Interviewer: The target is a retrotransposon gag domain-containing protein from Buddleja alternifolia, possibly just one domain of it: MQNFEFHFASKRKYAKSITHLFGIRQKDDENLRSFVDHFNDEALDVQGLTNEIKINLMINVLKMGPFANALIRGRPFDMEKLMVVAQKYIYVEEINELKREGRRVQKQLKDKAPETNQS

The starting design is a 73-residue minibinder: SDLFKELKKLLKEVEKSYSDNKELREFVKEEIKEYKKEFKKIKESEMSPEEIKKALKLLIIRARYLMELAEIV

The predicted pose of the binder on its target:
């Protein structure tokens, strides 16, 4: 029995539902760039997704934090404006992570700095 | 204190608004658990009363967006 062949006229086999996007919740250890890229990629396959629905969905699947709060304070009118806000928070997050890594590396160098005493 | 009661009431209303949506009601129940975790963090925090008020207001607005979405899906 060839169920896929019978419905092959739908070129994506099965369009993804809005419910699928609810399942793309930002993980506790997932950085913002990774989440935004993943959500936008999956959203391309969802039909009937207006800007209003997409923005509300993103707000509700983001982990609680500064970016979600910014969208809540000033909900963007469209995805272009949302992405401008997103890029700012992605940039800040990545810079802060580089600073934390720099401090971590500097501390490791101090802890490992050989003070070889050759008397 | 009154914002804590408002949030609790709103979360019950959010869950009710999705109760007939078989696909999403379990997601919403899990999301409400995340609100309860955040609520507990705020309650046990060393934040000032004004910081607590701001944090609770943001949770309330977020929950209202989730309730708005129920009318669309």
């Amino acid at each position: 029995m060839q169920n896929f062949e019978f419905h092959f006229a739908s070129k994506r086999k099965y369009a993804k539902s809005i419910t699928h996007l609810f399942g793309i919740r930002q993980k506790d250890d997932e950085n913002l760039r990774s989440f935004v890229d993943h959500f936008n990629d999956e959203a391309l396959d969802v039909q009937g997704l207006t800007n209003e629905i997409k923005i509300n969905l993103m707000i509700n699947v983001l982990k609680m934090g500064p970016f979600a709060n910014a969208l809540i304070r000033g909900r963007p009118f469209d995805m272009e404006k949302l992405m401008v806000v997103a890029q700012k928070y992605i940039y800040v997050e990545e810079i802060n992570e580089l600073k934390r890594e720099g401090r971590r590396v500097q501390k490791q160098l101090k802890d490992k700095a050989p003070e070889t005493n050759q008397s | 204190s009154d914002l804590f009661k408002e949030l609790k009431k709103l979360l019950k209303e959010v869950e009710k608004s999705y109760s007939d949506n078989k696909e999403l009601r379990e997601f919403v129940k899990e999301e409400i658990k995340e609100y309860k975790k955040e609520f507990k963090k705020i309650k046990e925090s060393e934040m000032s009363p004004e910081e607590i008020k701001k944090a609770l207001k943001l949770l309330i607005i977020r929950a209202r967006y989730l309730m708005e979405l129920a009318e669309i899906v």

Where do they meet?

Designer: The binder's second and third helices lie against a mostly helical site. There the target offers hydrophobic residues such as Ile18, Phe22, Ile53, Met64 and Ile72, polar Asn56 and Asn60, and positively charged Arg25 and Arg75. All the structures and effects I describe are computed predictions, untested by experiment.

Interviewer: Each mutant is compared with the reference, the best design so far. What does E68K do in helix 3?

Designer: It is predicted to be deleterious. The binder's Glu68 forms a salt bridge with target Arg75, and lysine would put like charges together. The mutant has no reliable pose, so repulsion is only an inference.

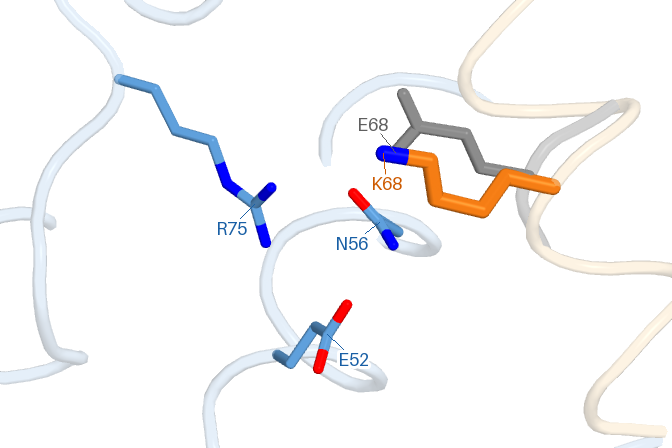
E68K near target Glu52, Asn56 and Arg75, with the old side chain gray, the new one orange and target residues blue. Only one of the repeated predictions is pictured each time, with dashes for its possible hydrogen bonds; the text follows the consensus of the predictions, so the two can differ.

Interviewer: And Y65F, in the same helix?

Designer: That gives a poorer predicted binder. Phenylalanine keeps tyrosine's packing against target Ile59 and Arg75, but loses both the contact with target Ile72 and the hydrogen bond to its backbone. The missing hydroxyl probably matters, despite new contacts elsewhere.

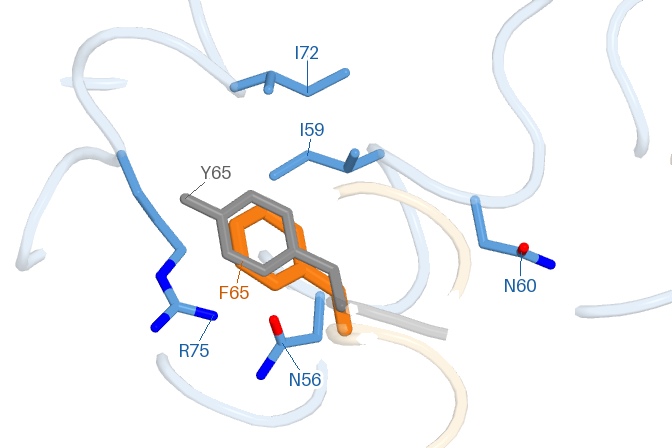
Y65F with target Ile59, Ile72 and Arg75.

Interviewer: What about R62D, also in helix 3?

Designer: It is predicted to be strongly deleterious. The binder's Arg62 hydrogen-bonds to the backbone of target Ile59 and Leu62 while lying against target Met64 and Ile72. Aspartate is short and cannot donate those bonds, which may explain why no convincing pose emerges.

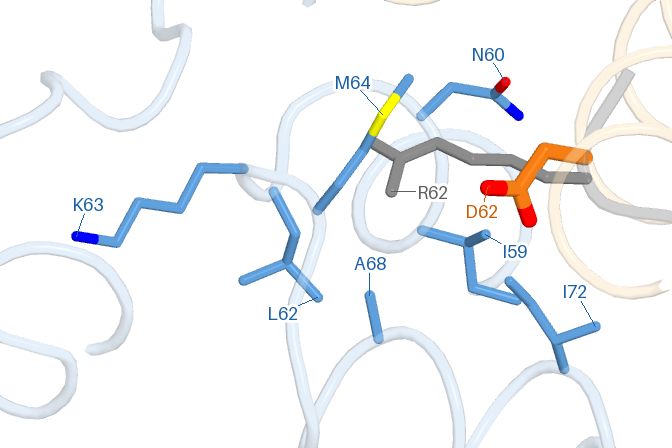
R62D overlaid on the earlier pose, near target Ile59, Leu62, Met64 and Ile72.

Interviewer: How does Y35V fare in helix 2?

Designer: The mutant is a much poorer predicted binder, and its placement is uncertain. The binder's Tyr35 rests on target Met64. Aromatic rings pair well with methionine, and valine probably falls short of it.

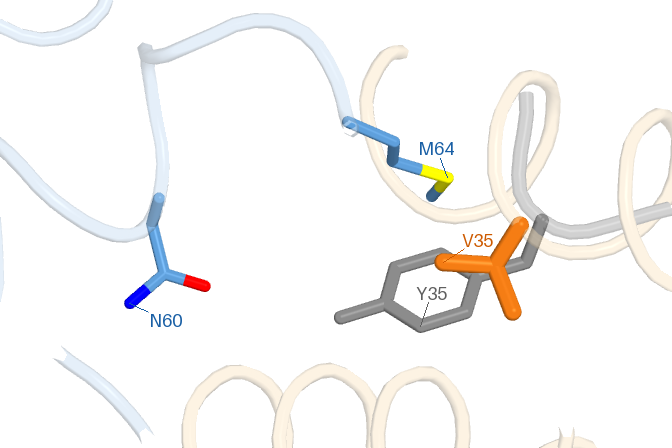
Y35V overlaid on the earlier pose, beside target Asn60 and Met64.

Interviewer: And L24F, earlier in that helix?

Designer: It is predicted to be roughly neutral, so the reference stays. Leucine touches target Thr19 and Phe22, whereas phenylalanine keeps only Phe22. The binder's Phe27 gains contacts with target Arg25 and Asn60, perhaps offsetting the loss.

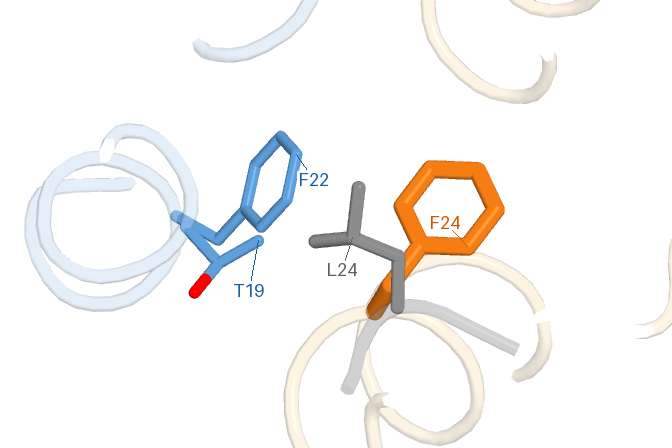
L24F with target Thr19 and Phe22.

Interviewer: What happens next door with E23K?

Designer: It is predicted to be beneficial and becomes the reference. Lysine still lies against target Thr19 but gives up glutamate's hydrogen bond to it. The binder's Leu58 gains target Ile72, while its Tyr65 loses that packing. Binder Glu68 also loses its salt bridge and sits near the like-charged target Glu52. These contacts don't explain the improvement.

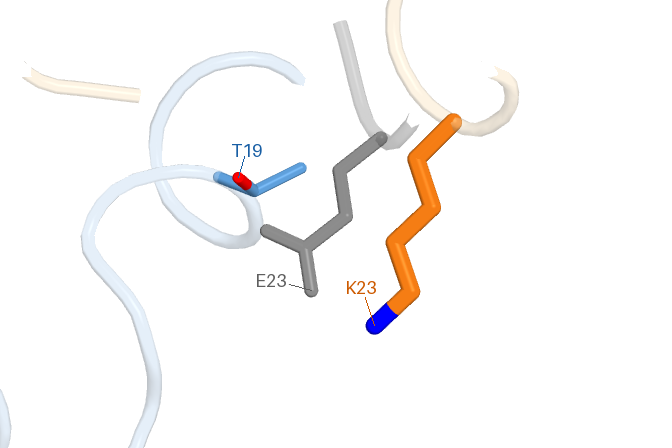
E23K beside target Thr19.

Interviewer: With Lys23 in place, what does E31N do in helix 2?

Designer: It makes a much poorer predicted binder. The binder's Glu31 forms a salt bridge with target Arg25, while the shorter, uncharged asparagine only grazes target Arg25 and Asn60. New contacts from binder Phe27 and Tyr35 apparently cannot replace the charge pair.

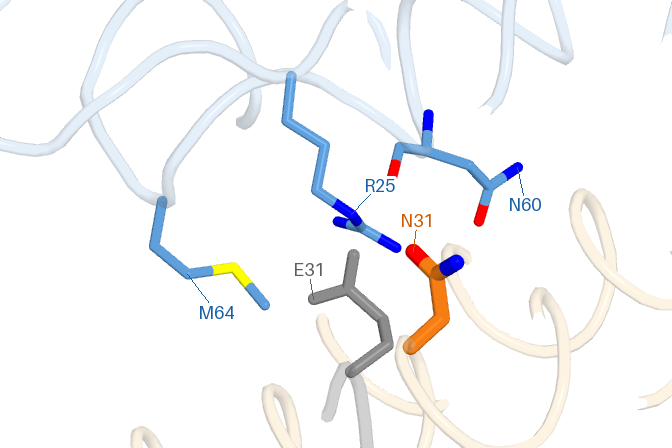
E31N with target Arg25, Asn60 and Met64.

Interviewer: And L24V?

Designer: This mutation is predicted to be deleterious. Valine touches target Thr19 and Phe22 just as leucine does, so the contacts offer little explanation. It may fill the space less well, and its branching near the backbone is less suited to a helix.

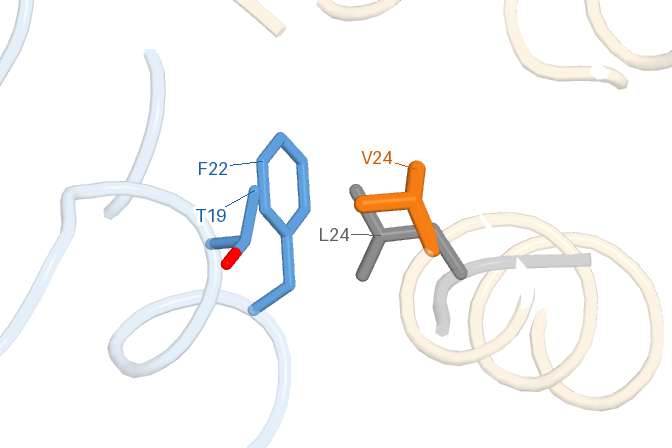
L24V with target Thr19 and Phe22.

Interviewer: What comes of L58H in helix 3?

Designer: A much poorer predicted binder, without a dependable pose. The binder's Leu58 nestles against target Asn69 and Ile72. A flat, more polar histidine is probably a poor substitute on that partly hydrophobic surface.

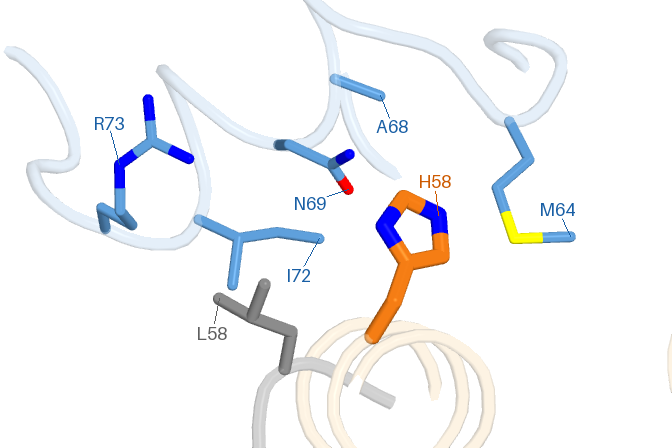
L58H near target Asn69, Ile72 and Arg73.

Interviewer: How about E38M in helix 2?

Designer: It is predicted to be strongly deleterious. The binder's Glu38 lies against target Met64, which might seem to welcome another methionine, yet the mutant cannot be placed with confidence. That contact doesn't account for the result.

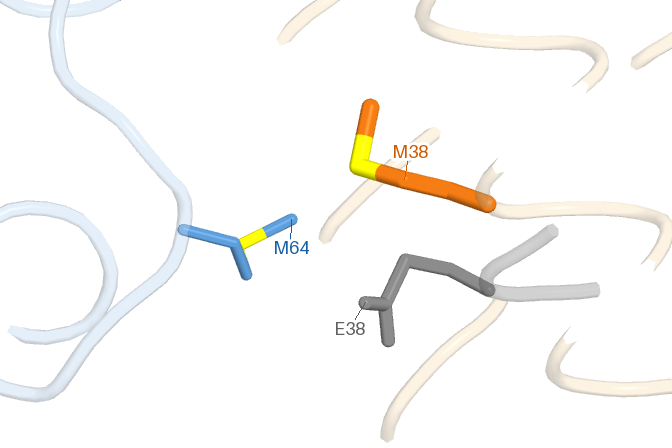
E38M beside target Met64.

Interviewer: What does R62V do?

Designer: It too is a far poorer predicted binder, with no settled pose. Valine lacks the reach to match arginine's packing on target Ile59, Met64 and Ile72, and its side chain cannot bond to the target's backbone. Since it is uncharged, aspartate's negative charge probably wasn't the whole problem earlier.

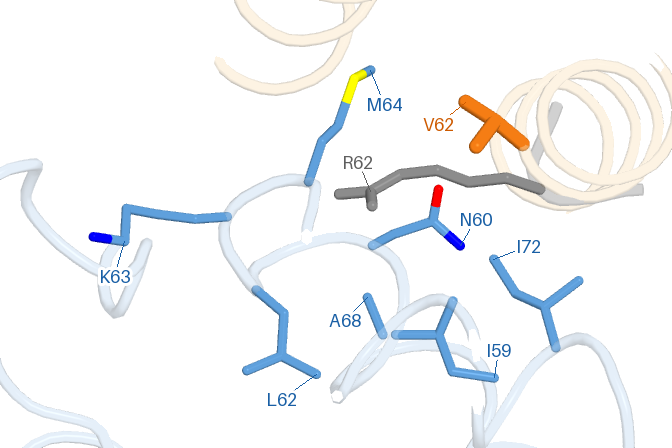
R62V overlaid on the earlier pose, near target Ile59, Leu62, Met64 and Ile72.

Interviewer: And Y18K, in helix 1?

Designer: The predicted effect is strongly deleterious. The binder's Tyr18 only brushes target Phe22, and lysine makes no lasting contact. Binder Leu24 loses target Thr19, although binder Glu68 regains its salt bridge. The tyrosine might support the binder's own fold, but the interface alone doesn't explain so large a drop.

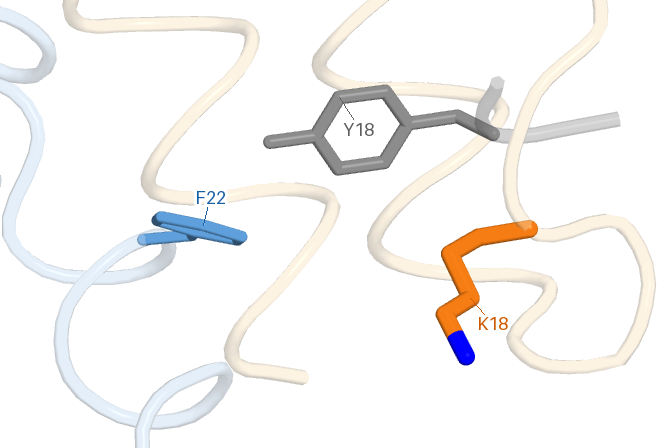
Y18K near target Phe22.

Interviewer: What about I72V, at the end of the binder's helix 3?

Designer: It is a better predicted binder and is carried forward alongside Lys23. Isoleucine touches target Ile53, while valine touches both Ile53 and Ile18. The smaller hydrophobic side chain may settle more comfortably between them.

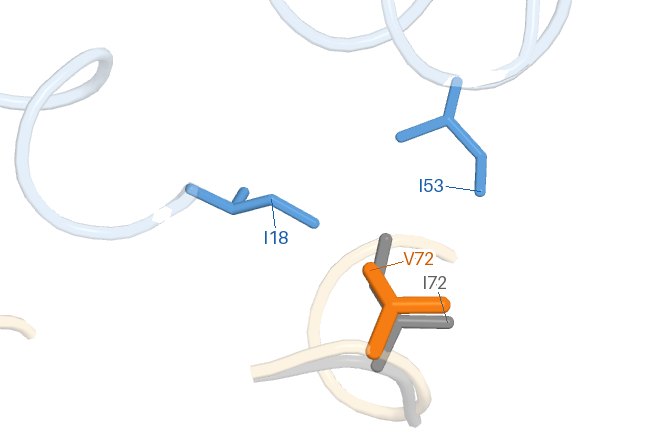
I72V with target Ile18 and Ile53.

Interviewer: From that reference, what does V72Q do?

Designer: It is predicted to be strongly deleterious, and no trustworthy pose results. Glutamine would bring a longer, polar side chain to target Ile18 and Ile53, whose side chains offer its amide no hydrogen-bond partner.

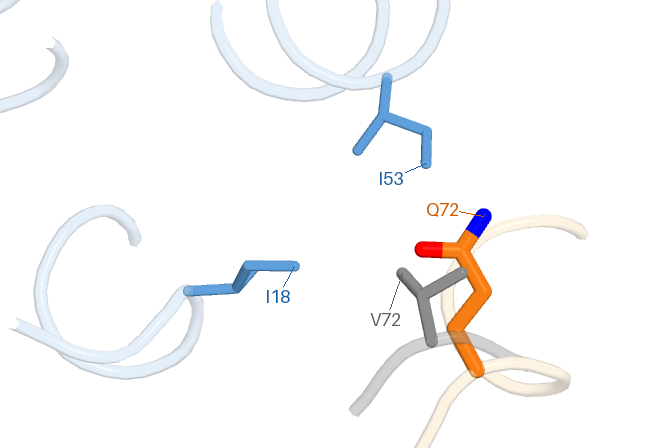
V72Q overlaid on the earlier pose, near target Ile18 and Ile53.

Interviewer: And Y35L?

Designer: Leucine gives a much poorer predicted binder, again with an uncertain pose. As with valine, hydrophobicity alone seems insufficient beside target Met64. Tyrosine's ring may be needed, or its hydroxyl, since the residue hydrogen-bonds to target Asn60 in some models.

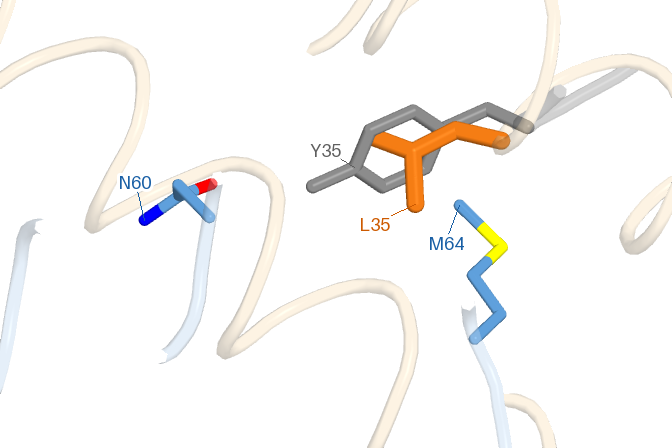
Y35L overlaid on the earlier pose, beside target Asn60 and Met64.

Interviewer: How does E30G fare in helix 2?

Designer: It is predicted to be highly deleterious, leaving no clear pose. The binder's Glu30 makes only glancing contact with target Arg25. Glycine removes a negative charge near that arginine and tends to destabilize helices, and either could contribute.

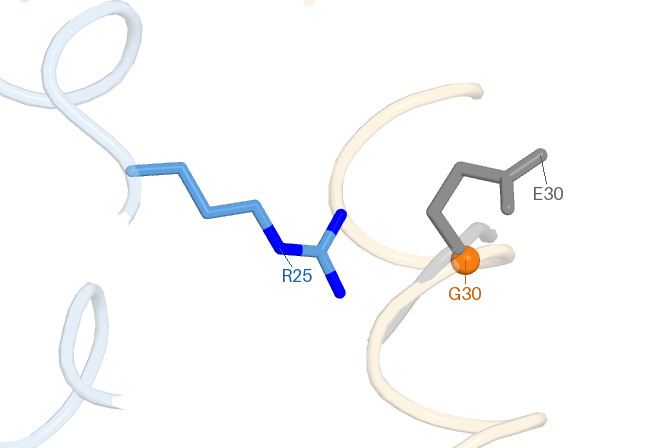
E30G overlaid on the earlier pose, beside target Arg25.

Interviewer: What about L69I in helix 3?

Designer: That mutation is predicted to be beneficial and joins Lys23 and Val72 in the reference. Isoleucine keeps leucine's contacts with target Asn56 and Leu57 but trades target Phe22 for Ile18. The two side chains are the same size, so shape probably makes the difference.

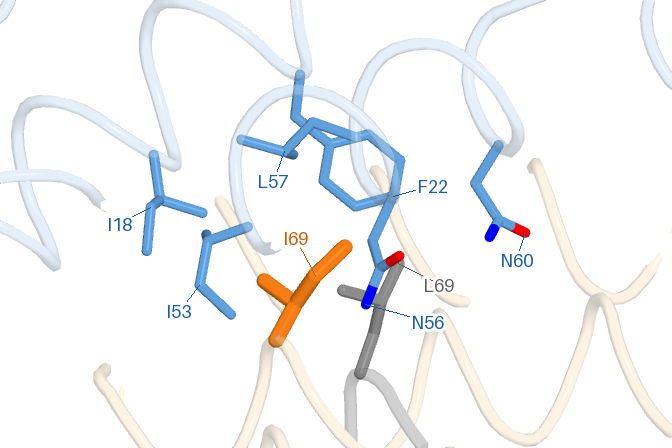
L69I with target Ile18, Phe22, Asn56 and Leu57.

Interviewer: What does V72Q do with Ile69 present?

Designer: Once more it yields a far poorer predicted binder that cannot be reliably positioned. Valine here rests on target Ile53, and glutamine presumably remains too polar or too long for that spot.

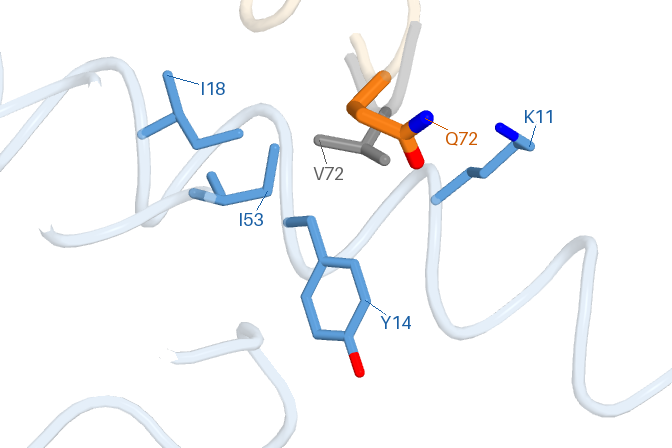
V72Q overlaid on the earlier pose, near target Lys11, Tyr14, Ile18 and Ile53.

Interviewer: And L24V on this reference?

Designer: Here it is predicted to be strongly deleterious. Leucine now spans target Ile18 and Phe22, while valine reaches only Phe22. Binder Phe27 also loses target Thr19 and Gly23, and binder Val28 loses target Phe22. The shorter side chain seems to loosen this whole stretch of helix 2.

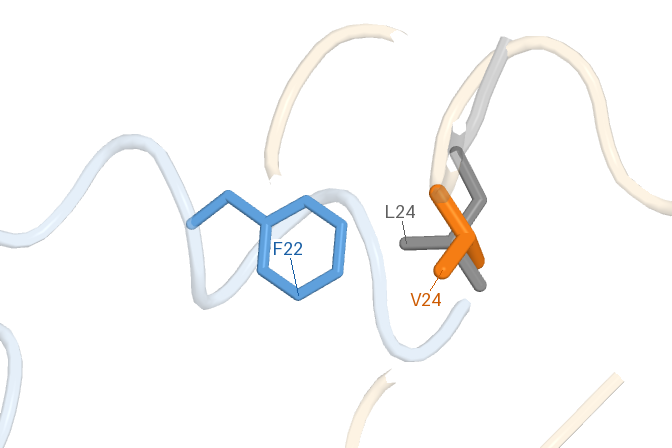
L24V beside target Phe22, with the old binder overlaid on the new pose.

Interviewer: Which design comes out best overall?

Designer: The one carrying E23K, I72V and L69I. It is a far better predicted binder than the start, with a confidently modelled interface: SDLFKELKKLLKEVEKSYSDNKKLREFVKEEIKEYKKEFKKIKESEMSPEEIKKALKLLIIRARYLMEIAEVV

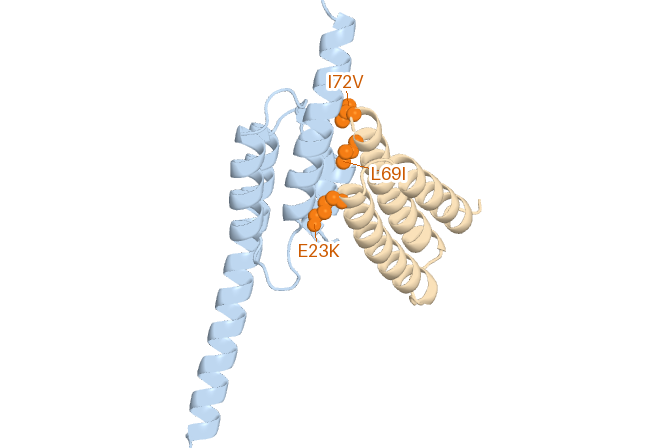
The final complex, with the target pale blue, the binder pale orange and side chains that differ from the start as orange spheres.

Interviewer: So what does this target want from a binder?

Designer: The predictions favor well-fitted hydrophobic side chains on the target patch formed by Ile18, Phe22, Ile53 and Leu57. On the binder, that means isoleucine at 69, valine at 72, and leucine or possibly phenylalanine at 24, with Phe27 packing alongside.

Around target Met64 and Ile72, they favor the binder's Arg62 for its reach and backbone hydrogen bonds, tyrosines at 35 and 65, and leucine at 58. Binder Glu31 supplies a salt bridge to target Arg25. Glutamate is also preferred to lysine at binder position 68, facing target Arg75, although that bridge comes and goes. Binder Lys23, Tyr18, Glu30 and Glu38 are favored for reasons their contacts leave unclear.

The changes to avoid in the binder, on these predictions, are short side chains at 24 and 62, aliphatic replacements at 35, polar residues at 58 and 72, glycine at 30, and loss of the negative charges facing the target's arginines.